# Designing a minibinder against YbeY

The target is the bacterial endoribonuclease YbeY.

Target sequence: MTSIEIFNQYPQESIDIKPLRSLIDRVLKTEKWNFHINLIIVGDSEICRLNRLFLSTDDVTDVIAFSSGDDDPPGGEIYLSLDQAKIQAEEASESLLKAASRLTVHGILHLGGWDDVTDSDRDRMLKHGEVYLSGMR

Starting binder sequence: MLTVAHVEVDANGRLTVVSTEEVDLSPDERARIRDRLRENGWLALLRGRHIGILDGILFVLDADDEIIGADARSYRFYASR

The two are predicted to dock like this:
Amino acid sequence: MTSIEIFNQYPQESIDIKPLRSLIDRVLKTEKWNFHINLIIVGDSEICRLNRLFLSTDDVTDVIAFSSGDDDPPGGEIYLSLDQAKIQAEEASESLLKAASRLTVHGILHLGGWDDVTDSDRDRMLKHGEVYLSGMR
Amino acid sequence: MLTVAHVEVDANGRLTVVSTEEVDLSPDERARIRDRLRENGWLALLRGRHIGILDGILFVLDADDEIIGADARSYRFYASR
Repeated sequence: MTSIEIFNQYPQESIDIKPLRSLIDRVLKTEKWNFHINLIIVGDSEICRLNRLFLSTDDVTDVIAFSSGDDDPPGGEIYLSLDQAKIQAEEASESLLKAASRLTVHGILHLGGWDDVTDSDRDRMLKHGEVYLSGMR
Repeated sequence: MLTVAHVEVDANGRLTVVSTEEVDLSPDERARIRDRLRENGWLALLRGRHIGILDGILFVLDADDEIIGADARSYRFYASR
């Protein structure tokens, strides 16, 4: 039995996690992926620390996904910057929940083997992810 | 005996394994590695595991802070562009 855990480590603001849990469950079931998922909601400071520590870059990022293949079923961790989600929600004139959901889906798709190295790969991945956001405001 | 992975960041910004080795670490060596990993910071994973990189080597610690090693090819890291 897989598990879905959501941890809010962004102390200045909370987000309703129940829709995020339902979304993760729907993506995993639809894609037929068998993962344990931890979603960790953080700020820019922590996600930049992780990006620097593991990927040797100071680039701005909004979501980092990692997987471990040594569990059965495998584990996946998704770090999501709520600071970046807020910026993206404002830019797109959408709810914070929808922006956070987009980043969550993007992280799950990476765990499932999707790749966004080229612009074409990124466009396909983003288009696929939008299916899961249908009907969200 | 531990299997450990030597890792580098490739041209696409992906953390990749460049080699593995088996090592036999004394209790003192393990303690020093744990201390250095704590000072550098690390990442908590599912069920309280931690990973960190020290001198180009990926280390995995279990929930009891014991170094268990990992084939880093089992760990995939993605950041949004």

All structures and outcomes here come from computation, not from measurement.

## 1. Gly13 to Asp, Leu15 to Gln, Phe77 to Trp

In the starting design, our first baseline, binder Phe77 rests against target Phe54, Leu55 and Phe66. On binder strand 2, Gly13 and Leu15 graze the same patch. With Asp13, Gln15 and Trp77, predicted affinity decreases.

No reliable pose emerges. Polar groups and a larger ring may suit this hydrophobic surface poorly, but their effects cannot be separated.

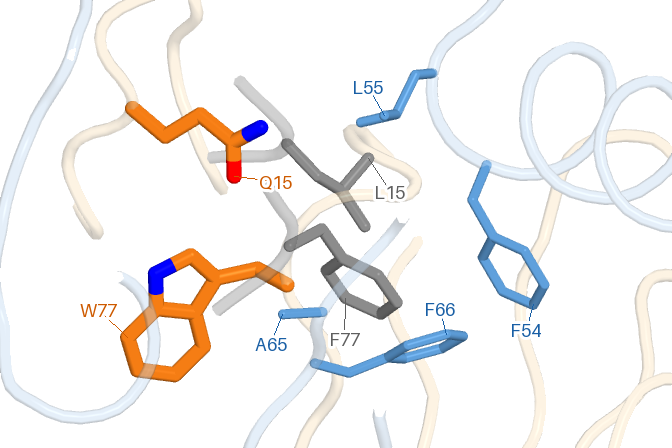
Phe77 to Trp and Leu15 to Gln, overlaid on the baseline pose, with old side chains gray, new ones orange, and target Phe54, Leu55 and Phe66 blue. Only one of the repeated predictions is pictured each time, with dashes for its possible hydrogen bonds; a bond that most other predictions lack is treated as absent in the text.

## 2. Leu15 to Pro, Gly52 to Ala

Binder Leu15 lightly touches target Phe54 and Leu55, while binder Gly52, on strand 3, skims Phe54. These edits render the binder less sticky in the prediction.

The mutant cannot be placed with confidence. Proline removes a backbone NH and alanine needs more room than glycine, so either might disturb the binder's sheet.

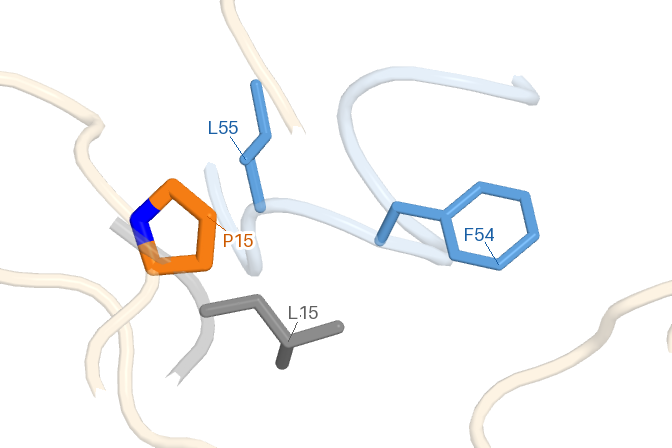
Leu15 to Pro, with target Phe54 and Leu55.

## 3. Leu46 to Ala

Leu46, in a binder loop, hydrogen-bonds through its backbone to target Glu77. With alanine in place, predicted binding is about the same, and the baseline stays.

Ala46 only brushes Glu77, suggesting that neither that bond nor the leucine side chain contributes much in this pose.

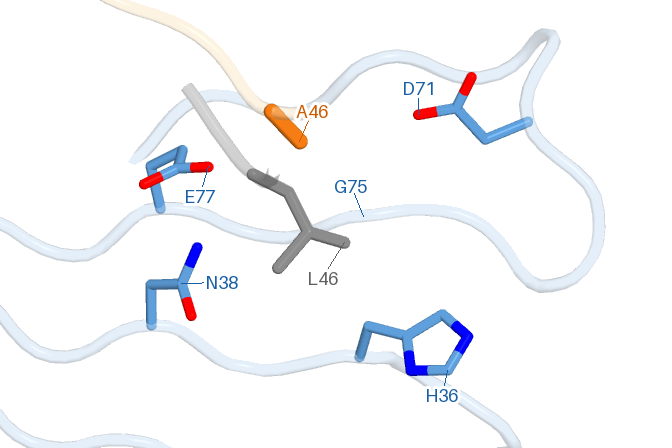
Leu46 to Ala, with target His36, Asn38 and Glu77.

## 4. Ser80 to Asn

Binder Ser80, just past strand 5, hydrogen-bonds to target Asp62 and, through its backbone, to Thr61 and Val63. The asparagine mutant far outperforms the baseline in predicted binding and replaces it.

Asn80 keeps those bonds, adds hydrogen bonds to target His106 and Arg122, and nestles against Asp62, Val63 and His106. Its longer reach and its amide, both donor and acceptor, probably let it span this polar site. That apparently outweighs losing the backbone bond from binder Ala44 to target Tyr79.

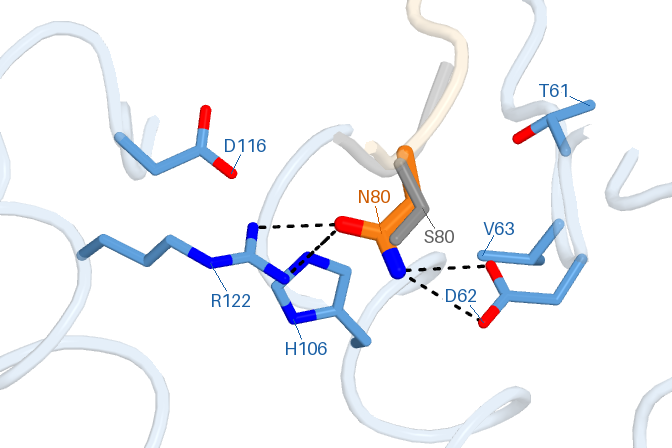
Ser80 to Asn, with target Asp62, Val63, His106 and Arg122.

## 5. Tyr75 to Asn, Tyr78 to Leu

Both tyrosines sit on binder strand 5. Tyr75 lies against target Phe66 and Ser68; Tyr78 pairs with the backbone of target Ala65 and hydrogen-bonds to His106, His110 and Asp116. Together the edits greatly weaken predicted binding.

There is no dependable pose to inspect. Losing both rings plausibly strips packing from the strand that pairs with the target.

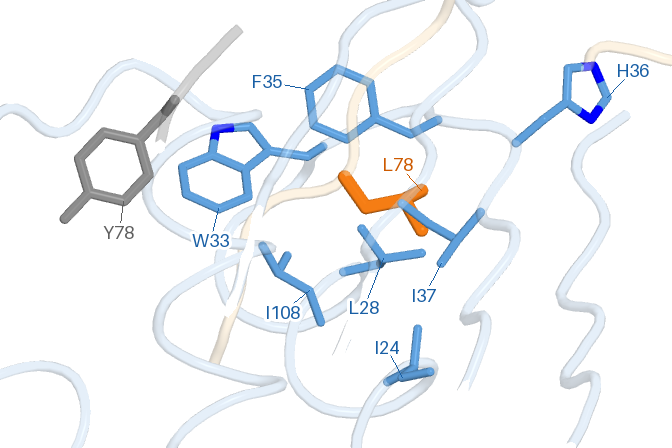
Tyr78 to Leu, overlaid on the baseline pose, with target Trp33, Phe35 and Ile108.

## 6. Arg81 to Phe

The binder's terminal Arg81 makes a backbone hydrogen bond to target Arg122. The sequence containing phenylalanine is predicted to bind more loosely.

Phe81 loses that bond and merely grazes target Val60, Thr61, Asp62 and Arg122, although binder Arg49 gains contact with target Asp70. The ring seems to find little to bury itself against in these largely polar surroundings.

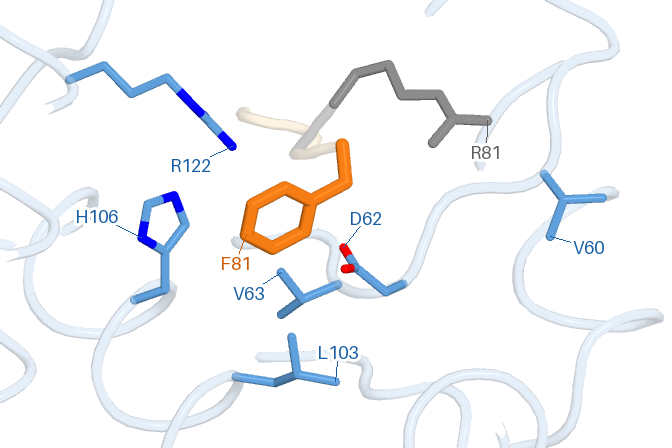
Arg81 to Phe, with target Val60, Asp62 and Arg122.

## 7. Leu46 to Val, Phe77 to Asn

In the current baseline, binder Leu46 touches target Phe7, Asn38 and Ile40, and binder Phe77 meets target Phe54 and Phe66. With Val46 and Asn77, computed affinity falls sharply.

The pose is uncertain. I suspect the small polar amide cannot replace a ring in the aromatic patch, though the valine may also contribute.

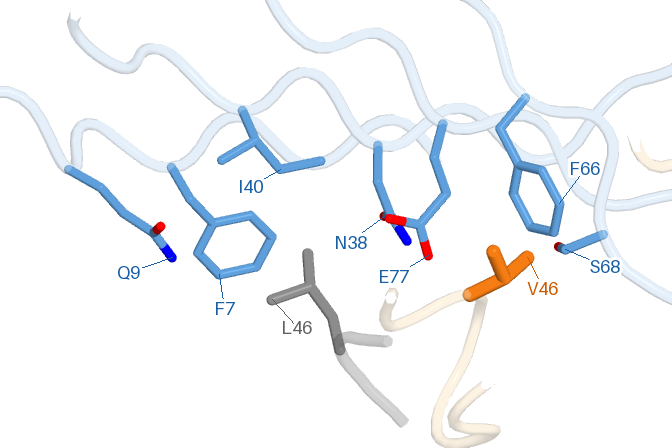
Leu46 to Val, overlaid on the baseline pose, with target Phe7, Asn38 and Ile40.

## 8. Leu45 to Arg, Leu46 to Pro, Ser74 to Asp

Among these binder loop residues, Leu45 leans on target Phe66 and Glu77, and Leu46 on target Phe7, Asn38 and Ile40. Binder Ser74 hydrogen-bonds to target Asp70 and the Gly69 backbone. The edits make the binder stickier in the model, and all three enter the baseline.

Arg45 retains the packing and adds salt bridges to target Asp71 and Glu77. Pro46 keeps leucine's partners and adds Glu77, while Asp74 makes only glancing contact. Binder Arg47 also gains a salt bridge to target Glu5, and binder Phe77 reaches target Leu50. Matching the acidic surface and stiffening the loop are both plausible benefits, but no edit is isolated.

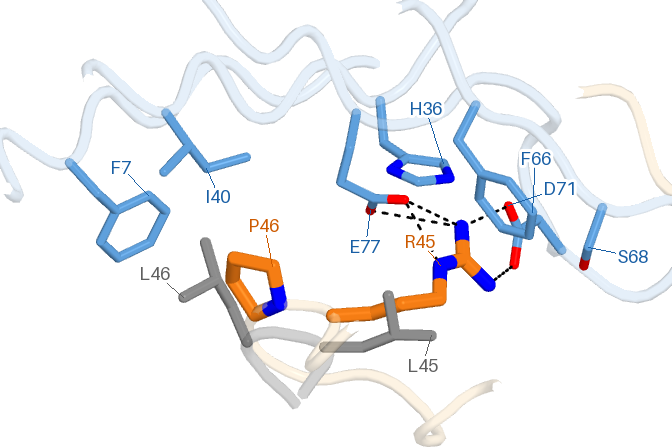
Leu45 to Arg and Leu46 to Pro, with target Phe7, Ile40, Phe66, Asp71 and Glu77.

## 9. Leu43 to Thr

From the binder loop, Leu43 reaches among target Leu50, Phe54, Phe66 and Tyr79. With threonine in place, predicted binding is weaker than for the baseline.

Thr43 keeps the aromatic neighbors but loses Leu50. Binder Ile53 gains target Leu53, while binder Arg45 and Phe77 lose target Phe66 and Asn51, respectively. Threonine is probably too short and polar to fill this site well.

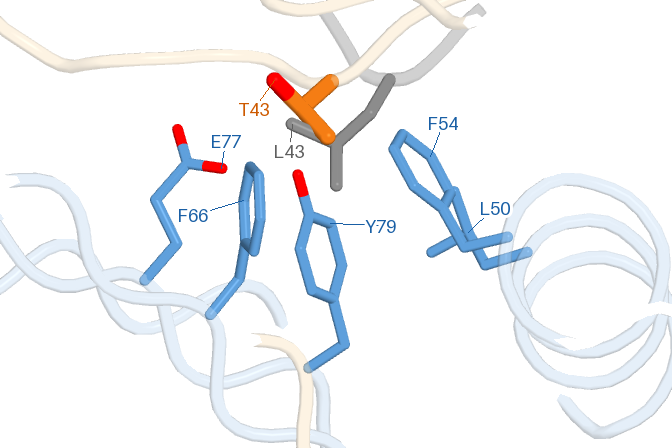
Leu43 to Thr, with target Leu50, Phe54, Phe66 and Tyr79.

## 10. Leu43 to Asp, Tyr78 to Phe, Asn80 to Tyr

Binder Leu43 occupies the hydrophobic patch, Tyr78 meets target Ala65 and His110, and binder Asn80 links target Asp62, His106 and Arg122. The triple mutant falls far short of the baseline in predicted binding.

No convincing pose results. Burying a carboxylate at 43 or crowding the polar site at 80 could each be costly; the effect of removing the Tyr78 hydroxyl remains unknown.

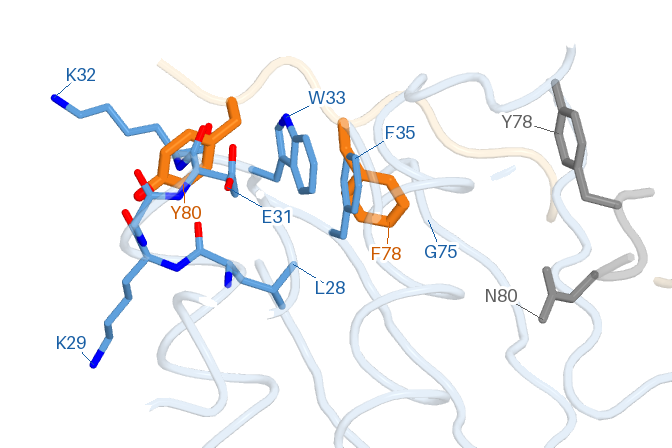
Asn80 to Tyr and Tyr78 to Phe, overlaid on the baseline pose, with target Leu28, Lys32, Trp33 and Phe35.

## 11. Leu43 to Gln

Here binder Leu43 changes alone, amid target Leu50, Phe54, Phe66 and Tyr79. Glutamine greatly weakens modelled binding.

The mutant has no trustworthy placement. Taken with threonine, this suggests the site needs nonpolar bulk, since glutamine has ample length but ends in a polar amide.

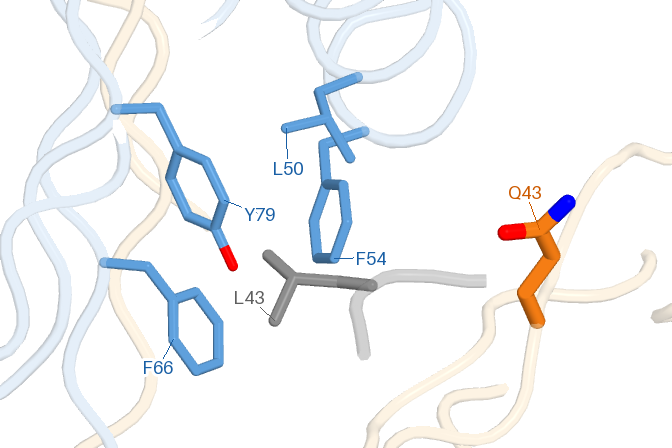
Leu43 to Gln, overlaid on the baseline pose, with target Leu50, Phe54, Phe66 and Tyr79.

## 12. Tyr75 to Gln, Arg81 to Asp

Binder Tyr75 rests on target Phe66 and Ser68. Binder Arg81 now forms a salt bridge with target Asp119 and bonds to the Asp116 backbone, close to the like-charged Arg122. This mutant is expected to bind far more loosely.

Asp81 trades those bonds for a salt bridge to Arg122, and Gln75 scarcely touches the target. Target Asp71 loses its bridge to binder Arg45 and lies near the binder's own Asp71. The new charge pair apparently cannot offset these wider changes.

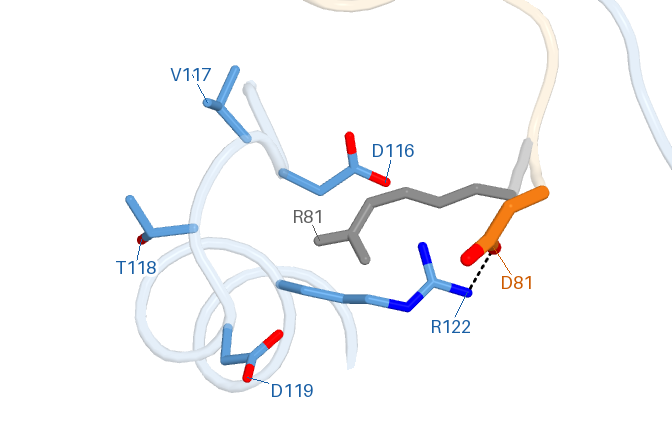
Arg81 to Asp, with target Asp116, Asp119 and Arg122.

## 13. Arg14 to Gln, Arg45 to Ile, Arg76 to His

Binder Arg14 forms salt bridges with target Asp115 and Asp116, as binder Arg45 does with target Asp71 and Glu77. Binder Arg76 pairs backbones with target Ser67. With all three replaced, predicted affinity decreases.

His76 preserves the pairing and Ile45 still touches target Phe66, but those salt bridges vanish, along with that from binder Arg47 to target Glu5. Removing positive charge opposite an acidic surface is the likely shared cost.

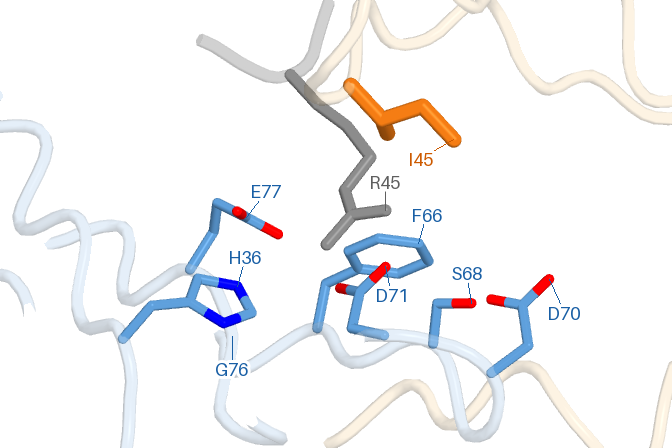
Arg45 to Ile, with target Phe66, Asp71 and Glu77.

## 14. Asn12 to Phe, Ile51 to Met

Binder Asn12, in a loop, touches target Val117; binder Ile51, on strand 3, contacts target Phe54 and Phe66. The edits leave the binder less sticky in the prediction.

Both new residues keep the same partners, so their direct contacts do not explain the result. The core may shift, since binder Leu43 loses target Phe66 and binder Phe77 loses target Leu50 and Asn51.

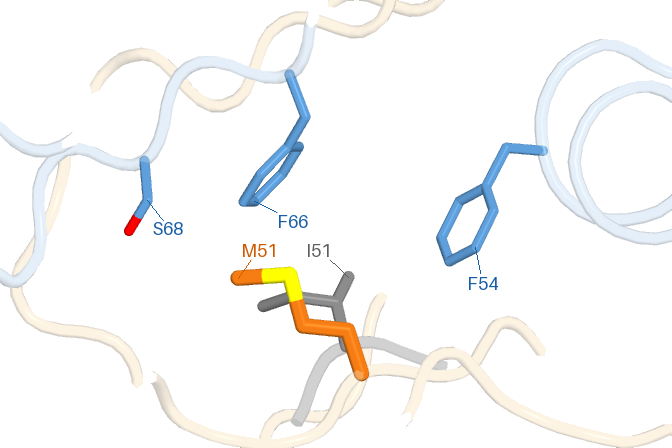
Ile51 to Met, with target Phe54, Phe66 and Ser68.

## 15. Arg47 to Leu, Asn80 to Gln

Binder Arg47 forms a salt bridge with target Glu5, and binder Asn80 hydrogen-bonds to target Asp62, His106 and Arg122. With both edits in place, predicted binding is much weaker.

Leu47 exchanges the salt bridge for contact with target Phe7. Gln80 keeps its backbone bonds and His106 but loses Asp62 and Arg122, and binder Arg14 and Arg81 lose their bonds to target Asp116. The extra methylene may misplace the amide, although either edit could drive the decline.

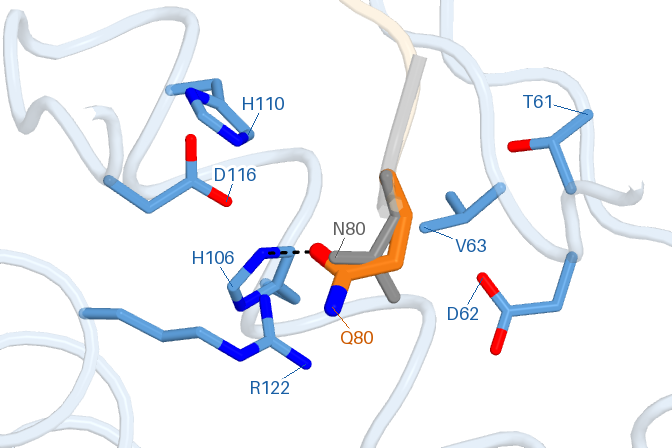
Asn80 to Gln, with target Asp62, His106 and Arg122.

## 16. Asp71 to Gln, Arg76 to Lys

The binder's Asp71 sits in a loop without lasting target contact, while its Arg76 pairs backbones with target Ser67. This mutant outperforms the baseline in predicted binding, and both edits carry forward.

Lys76 keeps the pairing and Gln71 just brushes target Asp70. Binder Asp74 gains a backbone bond to target Gly69, while binder Arg47 loses packing on target Glu5 but keeps its salt bridge. Removing a negative charge may let the loop settle beside the acidic target, though lysine could contribute too.

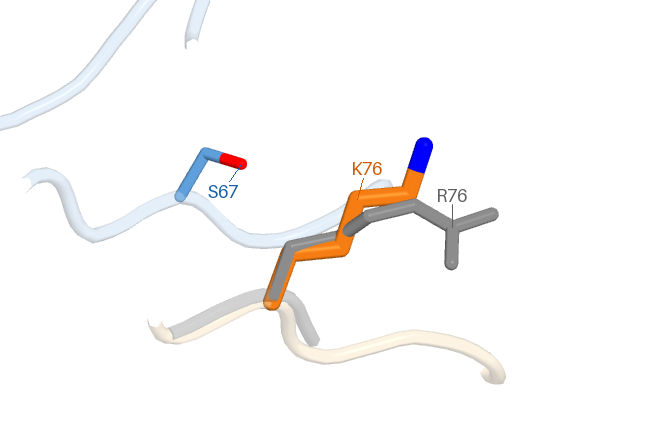
Arg76 to Lys, with target Ser67.

## 17. Arg47 to Tyr

Binder Arg47 reaches from its loop to pair with target Glu5. Tyrosine greatly weakens predicted binding, so the baseline stands.

Without a reliable pose the reason is tentative, but tyrosine, like leucine earlier, cannot supply that salt bridge.

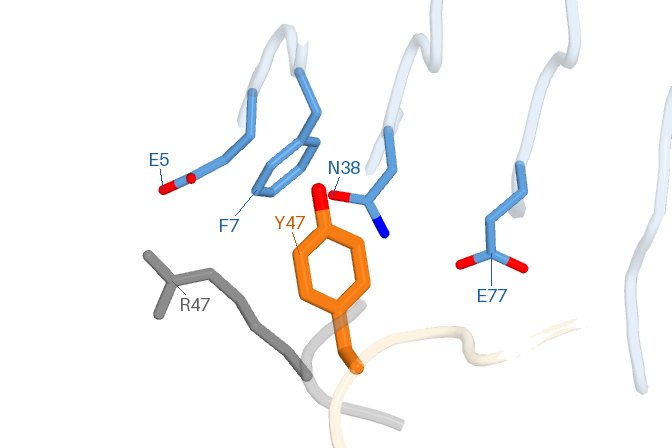
Arg47 to Tyr, overlaid on the baseline pose, with target Glu5, Phe7, Asn38 and Glu77.

## The final design and what YbeY wants

The best design is mutant 16, which has a confidently modelled interface and is predicted to bind far better than the start. It carries Leu45 to Arg, Leu46 to Pro, Asp71 to Gln, Ser74 to Asp, Arg76 to Lys and Ser80 to Asn.

Final binder sequence: MLTVAHVEVDANGRLTVVSTEEVDLSPDERARIRDRLRENGWLARPRGRHIGILDGILFVLDADDEIIGAQARDYKFYANR

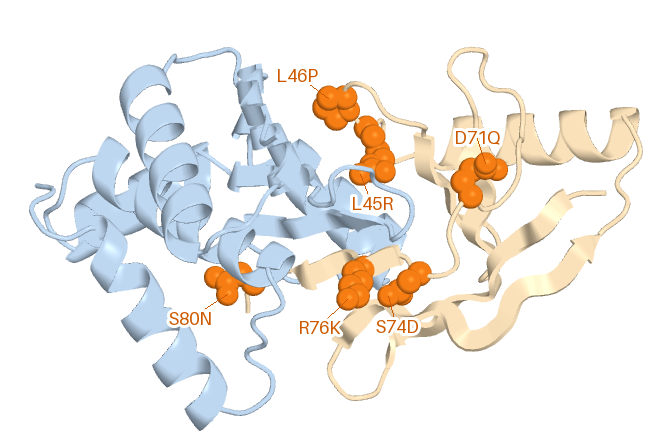
The final complex, with the target pale blue, the binder pale orange, and side chains that differ from the start as orange spheres.

The predictions favor a binder whose backbone at 74, 76, 78 and 80 pairs with target Gly69, Ser67, Ala65 and Val63. Asparagine at binder position 80 is the clearest individual gain, linking target Asp62, His106 and Arg122. Alongside, they favor nonpolar Leu43, Ile51 and Phe77 on the binder, covering target Phe54 and Phe66. Binder Tyr75 and Tyr78 also seem worth keeping, though of these packing positions only 43 is tested alone.

Around that core, the predictions favor positive charge: binder Arg47 facing target Glu5, binder Arg45 facing target Asp71 and Glu77, and binder Arg14 and Arg81 facing target Asp115, Asp116 and Asp119. Binder position 46 accommodates leucine, alanine or proline. The changes to avoid are polar residues in the hydrophobic patch, neutral replacements for these arginines and, on the evidence of combined edits, side chains larger than asparagine at 80.